Biochemist: The target is a YCII-related domain-containing protein from Actinomycetes.

Target sequence: MRYCLLMHYQEGTEVGLTEEDMAPAMAAFQQYADDLSAAGVLIDTEVLESVVATTTVTAHSGTPEIQDGPFADTKEKLGGIFVIEVDNLDEALKWAQRNPANGWGWIEIRPVARTYAADRGWYNP

Starting nanobody: QLQLVESGGGLVQAGGSMRLSCAASGNIYIYEVGWHRQAPGKQRELVAKITSISAYYADSVKGRFTISRDNTKNTVYLQMNSLKVEDTAVYYCAAKVYYGTEEYWGQGTQVTVSS

Predicted starting complex, target first:
Amino acid sequence: MRYCLLMHYQEGTEVGLTEEDMAPAMAAFQQYADDLSAAGVLIDTEVLESVVATTTVTAHSGTPEIQDGPFADTKEKLGGIFVIEVDNLDEALKWAQRNPANGWGWIEIRPVARTYAADRGWYNP
Amino acid sequence: QLQLVESGGGLVQAGGSMRLSCAASGNIYIYEVGWHRQAPGKQRELVAKITSISAYYADSVKGRFTISRDNTKNTVYLQMNSLKVEDTAVYYCAAKVYYGTEEYWGQGTQVTVSS
Repeated sequence: MRYCLLMHYQEGTEVGLTEEDMAPAMAAFQQYADDLSAAGVLIDTEVLESVVATTTVTAHSGTPEIQDGPFADTKEKLGGIFVIEVDNLDEALKWAQRNPANGWGWIEIRPVARTYAADRGWYNP
Repeated sequence: QLQLVESGGGLVQAGGSMRLSCAASGNIYIYEVGWHRQAPGKQRELVAKITSISAYYADSVKGRFTISRDNTKNTVYLQMNSLKVEDTAVYYCAAKVYYGTEEYWGQGTQVTVSS
């Protein structure tokens, strides 16, 4: 079964963190990703740029709209994801509990309903 | 590297209160910071720890000790109330990134509780 681990936290600039301050966290994420990969469960991972780099698009009003910034203004921002392939939620929970962002954020575990591959189209993972 | 300096230890009567401080050389937002203690002839034990979002207490100090943090001063505090002779120890501040491998330690501050 495939799960998204969604990391939500306050952005480092809002709490006065520099690149140097974040270096130990980046090292912990490197180890976490290496552990997932060594276990053969890592599908993909991405750490996102700040929400100030966000562009939002919609036609919700009936005409195309482009907005600088995020759809919603929240204290904790989506900062990154891990996509993992494990047997069940209990296994996904074990991995989520090891995620370094638990120290200053929240890890949301969302099952993947469908995934796309160019040679298969959409399928249930 | 993160440096930690403890202060606020000393002599106090049983039933009294004391506040320990742990000043960090850098931003502690991503760190789990903990207070440990070591009494003579005993192993070092975790007393309390704090992250940006939660705190934990050892059973022996629940309801008597409070850990808090001030991110603007990069300082973690341990408020110790209703002190007992059994709380006599050297108290150490330690920090690491949650599930990180590297741990930074202070030099310790003596707390002595007299009956």

Structural biologist: Every complex here is a model, and every binding outcome is predicted rather than measured.

Biochemist: Numbering each chain sequentially, what does N27I+Y98F do to the binder?

Structural biologist: Binder N27 hydrogen-bonds to the backbone of target V15 and G16, while Y98 touches target N102. The mutant is predicted to bind far more weakly. No reliable complex emerges, so neither edit can be singled out.

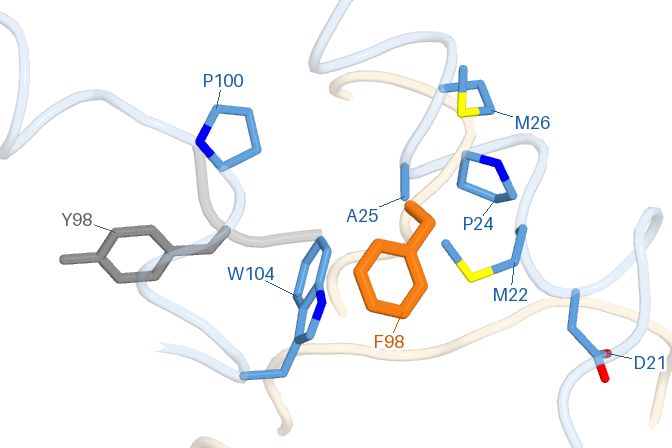
Y98F overlaid on the earlier pose near target P100 and W104, with the old side chain gray, the new one orange and target residues blue. Each close-up shows one of several predicted models, with close polar atoms joined by dashes; some don't hold up in repeat predictions, and the text doesn't count them.

Biochemist: What about I30V, in CDR1?

Structural biologist: I30 rests against target M22, P24, A25 and W104. The edit is expected to enhance affinity and is carried forward. Valine keeps all but P24, and binder V97 gains target A28, although N27 loses its hydrogen bonds. The smaller side chain may let the loops settle differently.

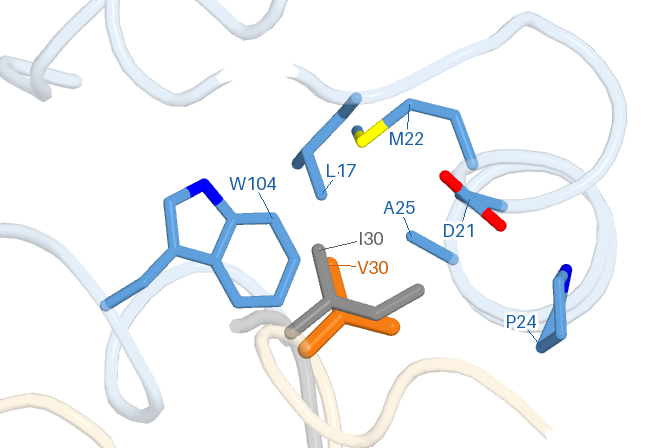
I30V among target M22, P24, A25 and W104.

Biochemist: And N27S+Y29K+Y98D?

Structural biologist: N27 now touches target D21, Y29 covers target V15, L17 and W104, and Y98 meets target N102 and G103. This mutant underperforms badly in silico, with no credible pose. Placing charges where aromatic rings packed is probably costly.

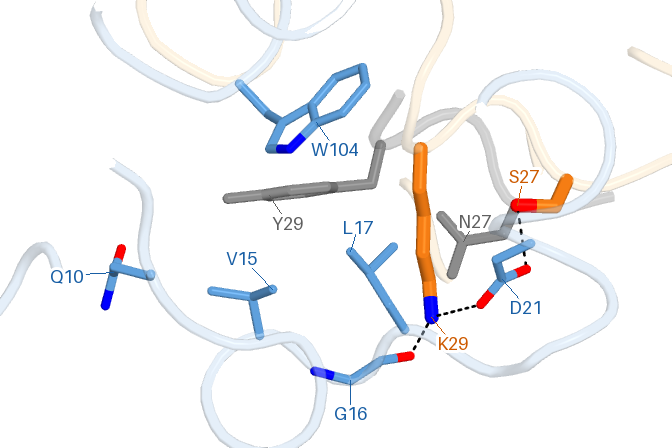
Y29K and N27S near target V15, L17, D21 and W104.

Biochemist: How does Y29M+I53L+T101S fare?

Structural biologist: Y29 covers that hydrophobic patch, I53 touches target W104 and G105, and T101 has no steady partner. Predicted binding is weaker. Leucine adds target W106 and serine stays unengaged, but methionine loses target W104, which may be the cost.

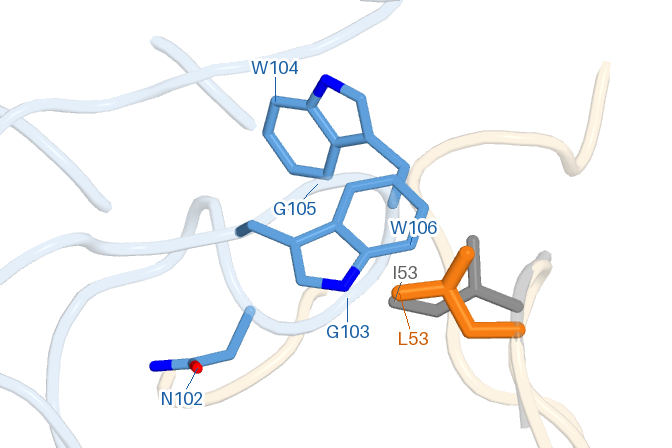
I53L beside target W104, G105 and W106.

Biochemist: What about S52Y, in CDR2?

Structural biologist: S52 lies against target W104 and shares a backbone hydrogen bond with target G103. The edit is expected to reduce affinity. Tyrosine keeps both and adds a hydrogen bond to target Q10, so the contacts don't explain the drop.

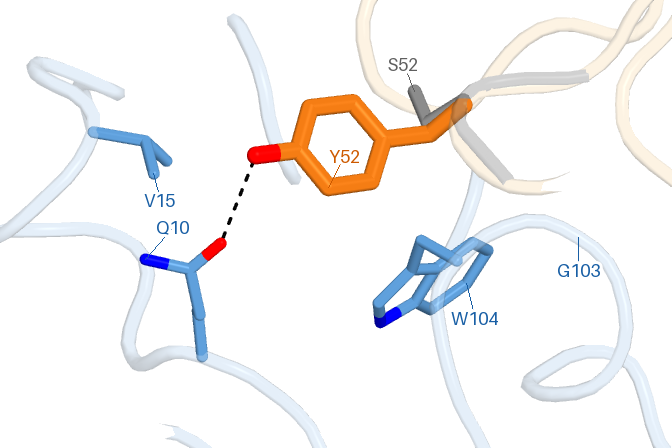
S52Y near target Q10, G103 and W104.

Biochemist: And Y29A+S52T+Y98D?

Structural biologist: Y29 and S52 both touch target W104, and Y98 meets target N102 and G103. The combination is predicted to be very damaging, and its placement is uncertain. Removing both rings plausibly sacrifices too much packing.

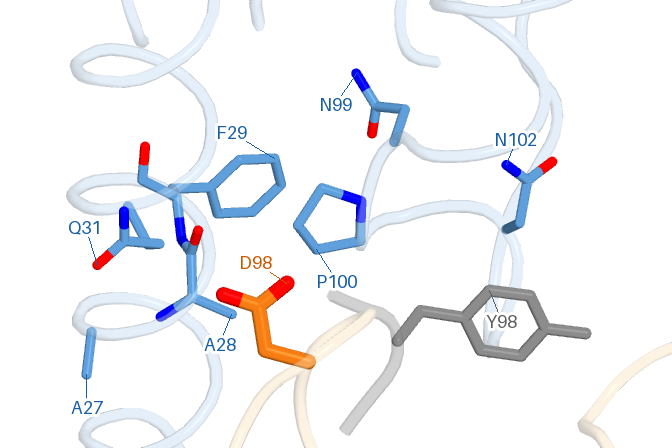
Y98D overlaid on the earlier pose near target N99, P100 and N102.

Biochemist: What happens with I53Q+Y98I+Y99N?

Structural biologist: I53 contacts target W104 and G105; in CDR3, Y98 contacts target N102 and G103, and Y99 target R98. The mutant is predicted to bind more tightly, so all these edits join I30V. Glutamine keeps the same partners, and isoleucine packs against target R98, P100 and N102. Asparagine touches target Y32 and P100 and hydrogen-bonds to target D35 and R98. The broader CDR3 contact probably helps, though no edit is isolated.

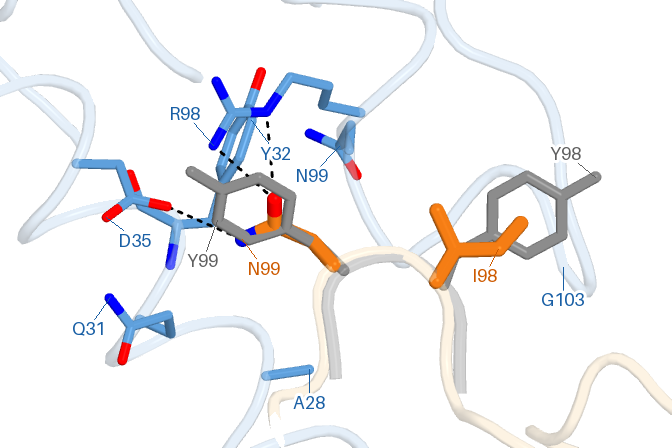
Y98I and Y99N near target Y32, D35 and R98.

Biochemist: And I98V alone?

Structural biologist: I98 spans target R98, P100 and N102. The mutant underperforms the best design so far in silico. Valine retains only P100, and binder N99 loses target Y32 and its bond to R98. Isoleucine's extra carbon seems to help seat the loop.

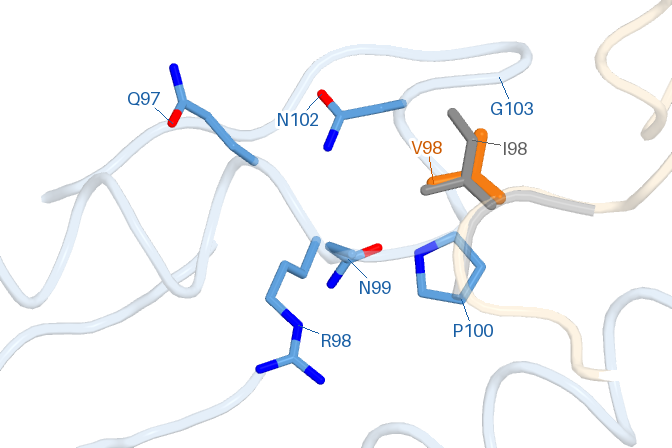
I98V beside target R98, P100 and N102.

Biochemist: What about Y29F+N99D?

Structural biologist: Y29 covers target V15, L17 and W104, and binder N99 bonds to target D35 and R98. The pair is expected to reduce affinity. Phenylalanine keeps those contacts. Aspartate forms a salt bridge with R98 but sits near the negative D35, and repulsion may outweigh that gain.

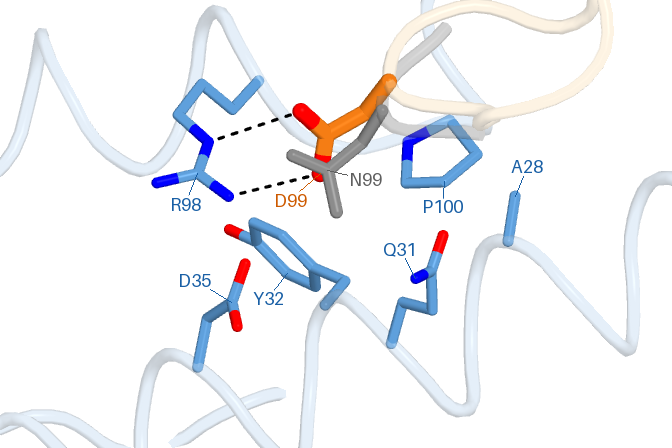
N99D near target Y32, D35 and R98.

Biochemist: How about Y29Q+N99Y?

Structural biologist: Again, Y29 covers the hydrophobic patch and N99 bonds to target D35 and R98. Predicted binding is far weaker, with no dependable pose. Polar glutamine may suit the patch poorly, but this mutant cannot separate the edits.

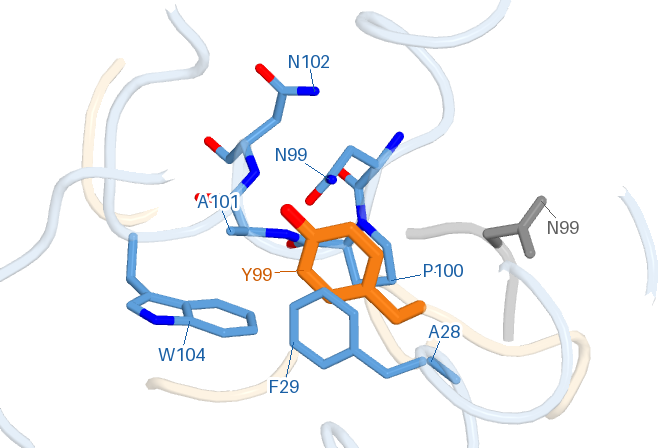
N99Y overlaid on the earlier pose near target A28, F29 and P100.

Biochemist: And Y29F+Y31E+V97T?

Structural biologist: Y29 sits on its patch, Y31 touches target P24, and V97 touches target P24 and A28. Together the edits are predicted to be highly damaging. Without a trustworthy pose, I can only infer that this nonpolar helix face disfavors charged or polar partners.

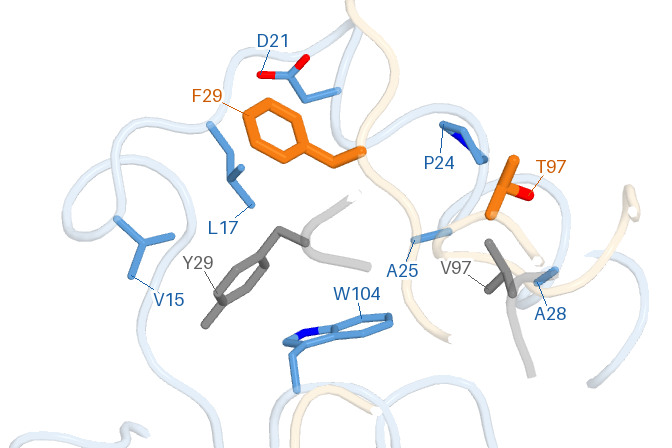
Y29F and V97T overlaid on the earlier pose near target L17, P24, A28 and W104.

Biochemist: What does Q53V+N99Y do?

Structural biologist: Q53 touches target W104 and G105, while N99 engages target Y32, D35, R98 and P100. This mutant outperforms the best design so far in silico, and both edits stay. Valine packs against target W104 and W106. Tyrosine keeps asparagine's partners, still hydrogen-bonds to D35 and adds target Q31. Either edit may improve packing, and the result points toward Y29Q as the earlier liability alongside N99Y.

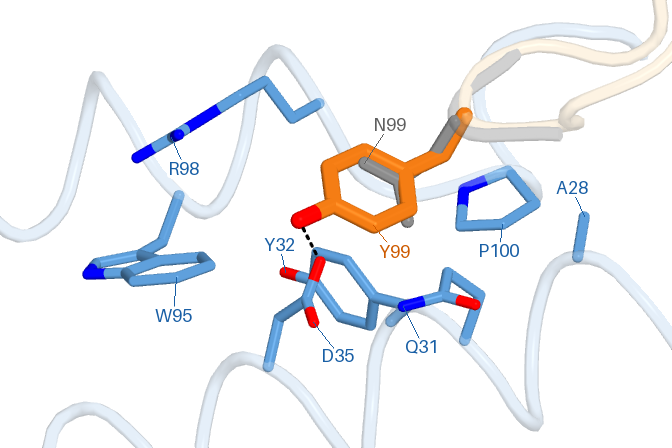
N99Y among target Q31, Y32, D35, R98 and P100.

Biochemist: What about V30L+S52A+Y99G?

Structural biologist: V30 touches target M22, A25 and W104, S52 bonds to target G103, and Y99 fills the site around target D35. The mutant is expected to reduce affinity sharply. Leucine trades A25 for target L17, alanine preserves the backbone bond, and glycine only grazes target A28 and R98. Losing the ring is the likeliest cause.

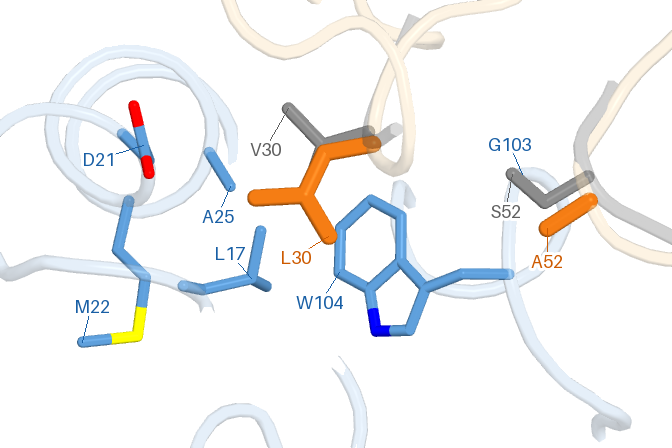
V30L and S52A near target L17, M22, G103 and W104.

Biochemist: And S52A+I98Y?

Structural biologist: S52 bonds to target G103, and I98 spans target R98, P100 and N102. Predicted binding is much weaker. Alanine keeps serine's contacts, whereas tyrosine exchanges R98 for G103 and binder V97 loses target A28. The bulky ring may shift CDR3, though alanine could contribute.

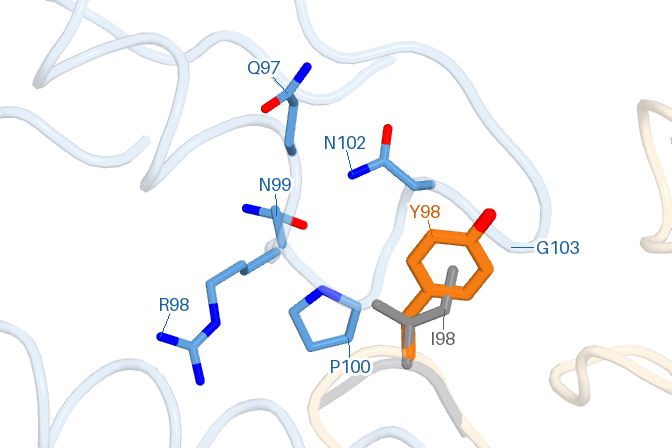
I98Y beside target R98, P100, N102 and G103.

Biochemist: How does N27S+V97L+I98P fare?

Structural biologist: N27 touches target D21, V97 target P24 and A28, and I98 the stretch around target P100. The mutant underperforms severely in silico. Serine and leucine keep their partners, but proline merely brushes target P100 and G103. Its short, rigid ring probably compromises packing.

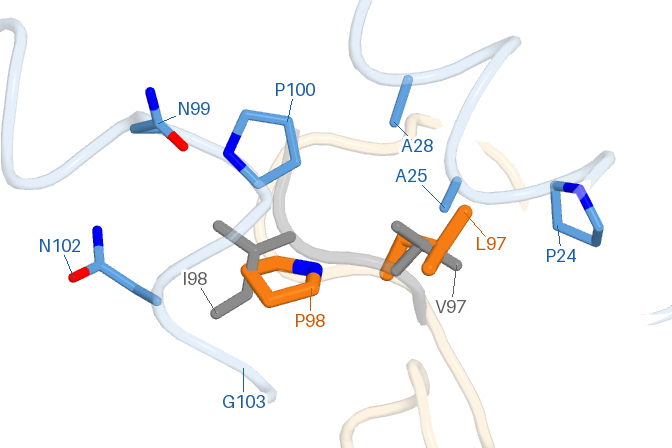
I98P and V97L near target P24, A28, P100 and G103.

Biochemist: What about V30R+T51S+Y99W?

Structural biologist: V30 nestles against target M22, A25 and W104, T51 touches target G103, and Y99 bonds to target D35. These edits are predicted to be very damaging, leaving no convincing complex. Arginine may be too large and charged for its site, and tryptophan lacks tyrosine's hydroxyl.

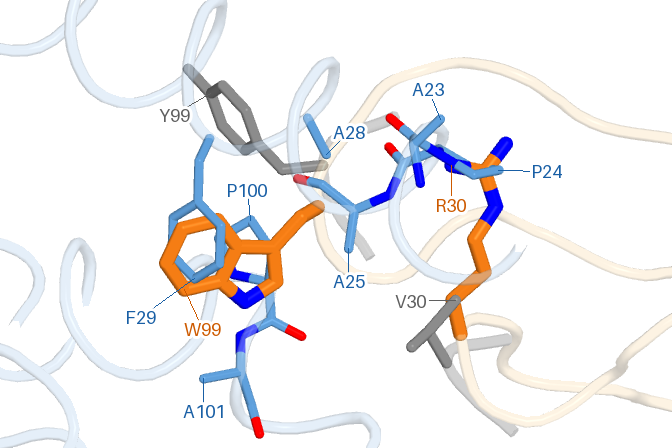
Y99W and V30R overlaid on the earlier pose near target P24, A25, A28 and P100.

Biochemist: And Y29L+T51G?

Structural biologist: Y29 covers target V15, L17 and W104, and T51 meets target G103. The mutant is predicted to bind far more weakly, with its pose unresolved. Leucine may not replace a flat ring, and glycine may loosen CDR2.

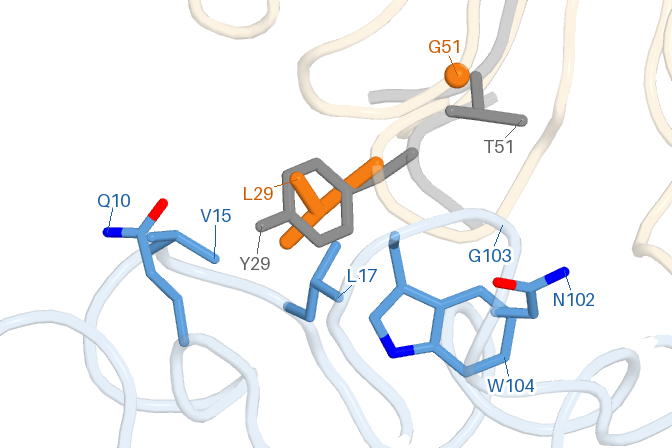
Y29L and T51G near target V15, L17, G103 and W104.

Biochemist: What does N27H+V53Q do?

Structural biologist: N27 touches target D21, and V53 target W104 and W106. The pair is expected to reduce affinity. Histidine adds target L17, and glutamine hydrogen-bonds to the backbone of target W104 and G105. These gains don't explain the outcome, though stripping water from polar groups may offset them.

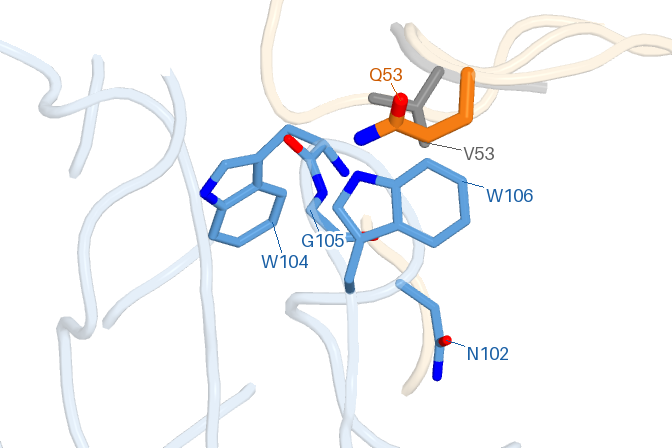
V53Q beside target W104, G105 and W106.

Biochemist: Which design is best overall?

Structural biologist: The one carrying I30V+I53V+Y98I relative to the start, with position 99 back at tyrosine. It is predicted to bind far more tightly than the starting nanobody.

Its sequence: QLQLVESGGGLVQAGGSMRLSCAASGNIYVYEVGWHRQAPGKQRELVAKITSVSAYYADSVKGRFTISRDNTKNTVYLQMNSLKVEDTAVYYCAAKVIYGTEEYWGQGTQVTVSS

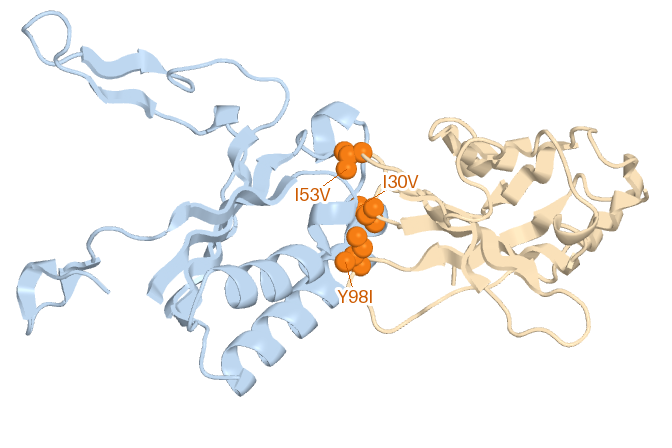
The final complex, with the target pale blue, the binder pale orange and side chains differing from the start as orange spheres.

Biochemist: So what does this target want from a binder?

Structural biologist: The predictions favor hydrophobic packing around target W104: tyrosine at binder position 29 and compact valines at 30 and 53, with T51 and S52 against target G103. In CDR3, they favor V97 against target P24 and A28, isoleucine at 98 across target R98, P100 and N102, and a tyrosine at 99 that packs broadly while hydrogen-bonding to target D35.

They disfavor charges on the nonpolar patches, losing the ring at 29, tyrosine at 52, shorter or bulkier residues at 98, and aspartate or glycine at 99. Many of those edits come in combinations, so individual blame is tentative. Overall, the models favor well-fitted side chains over extra hydrogen bonds alone.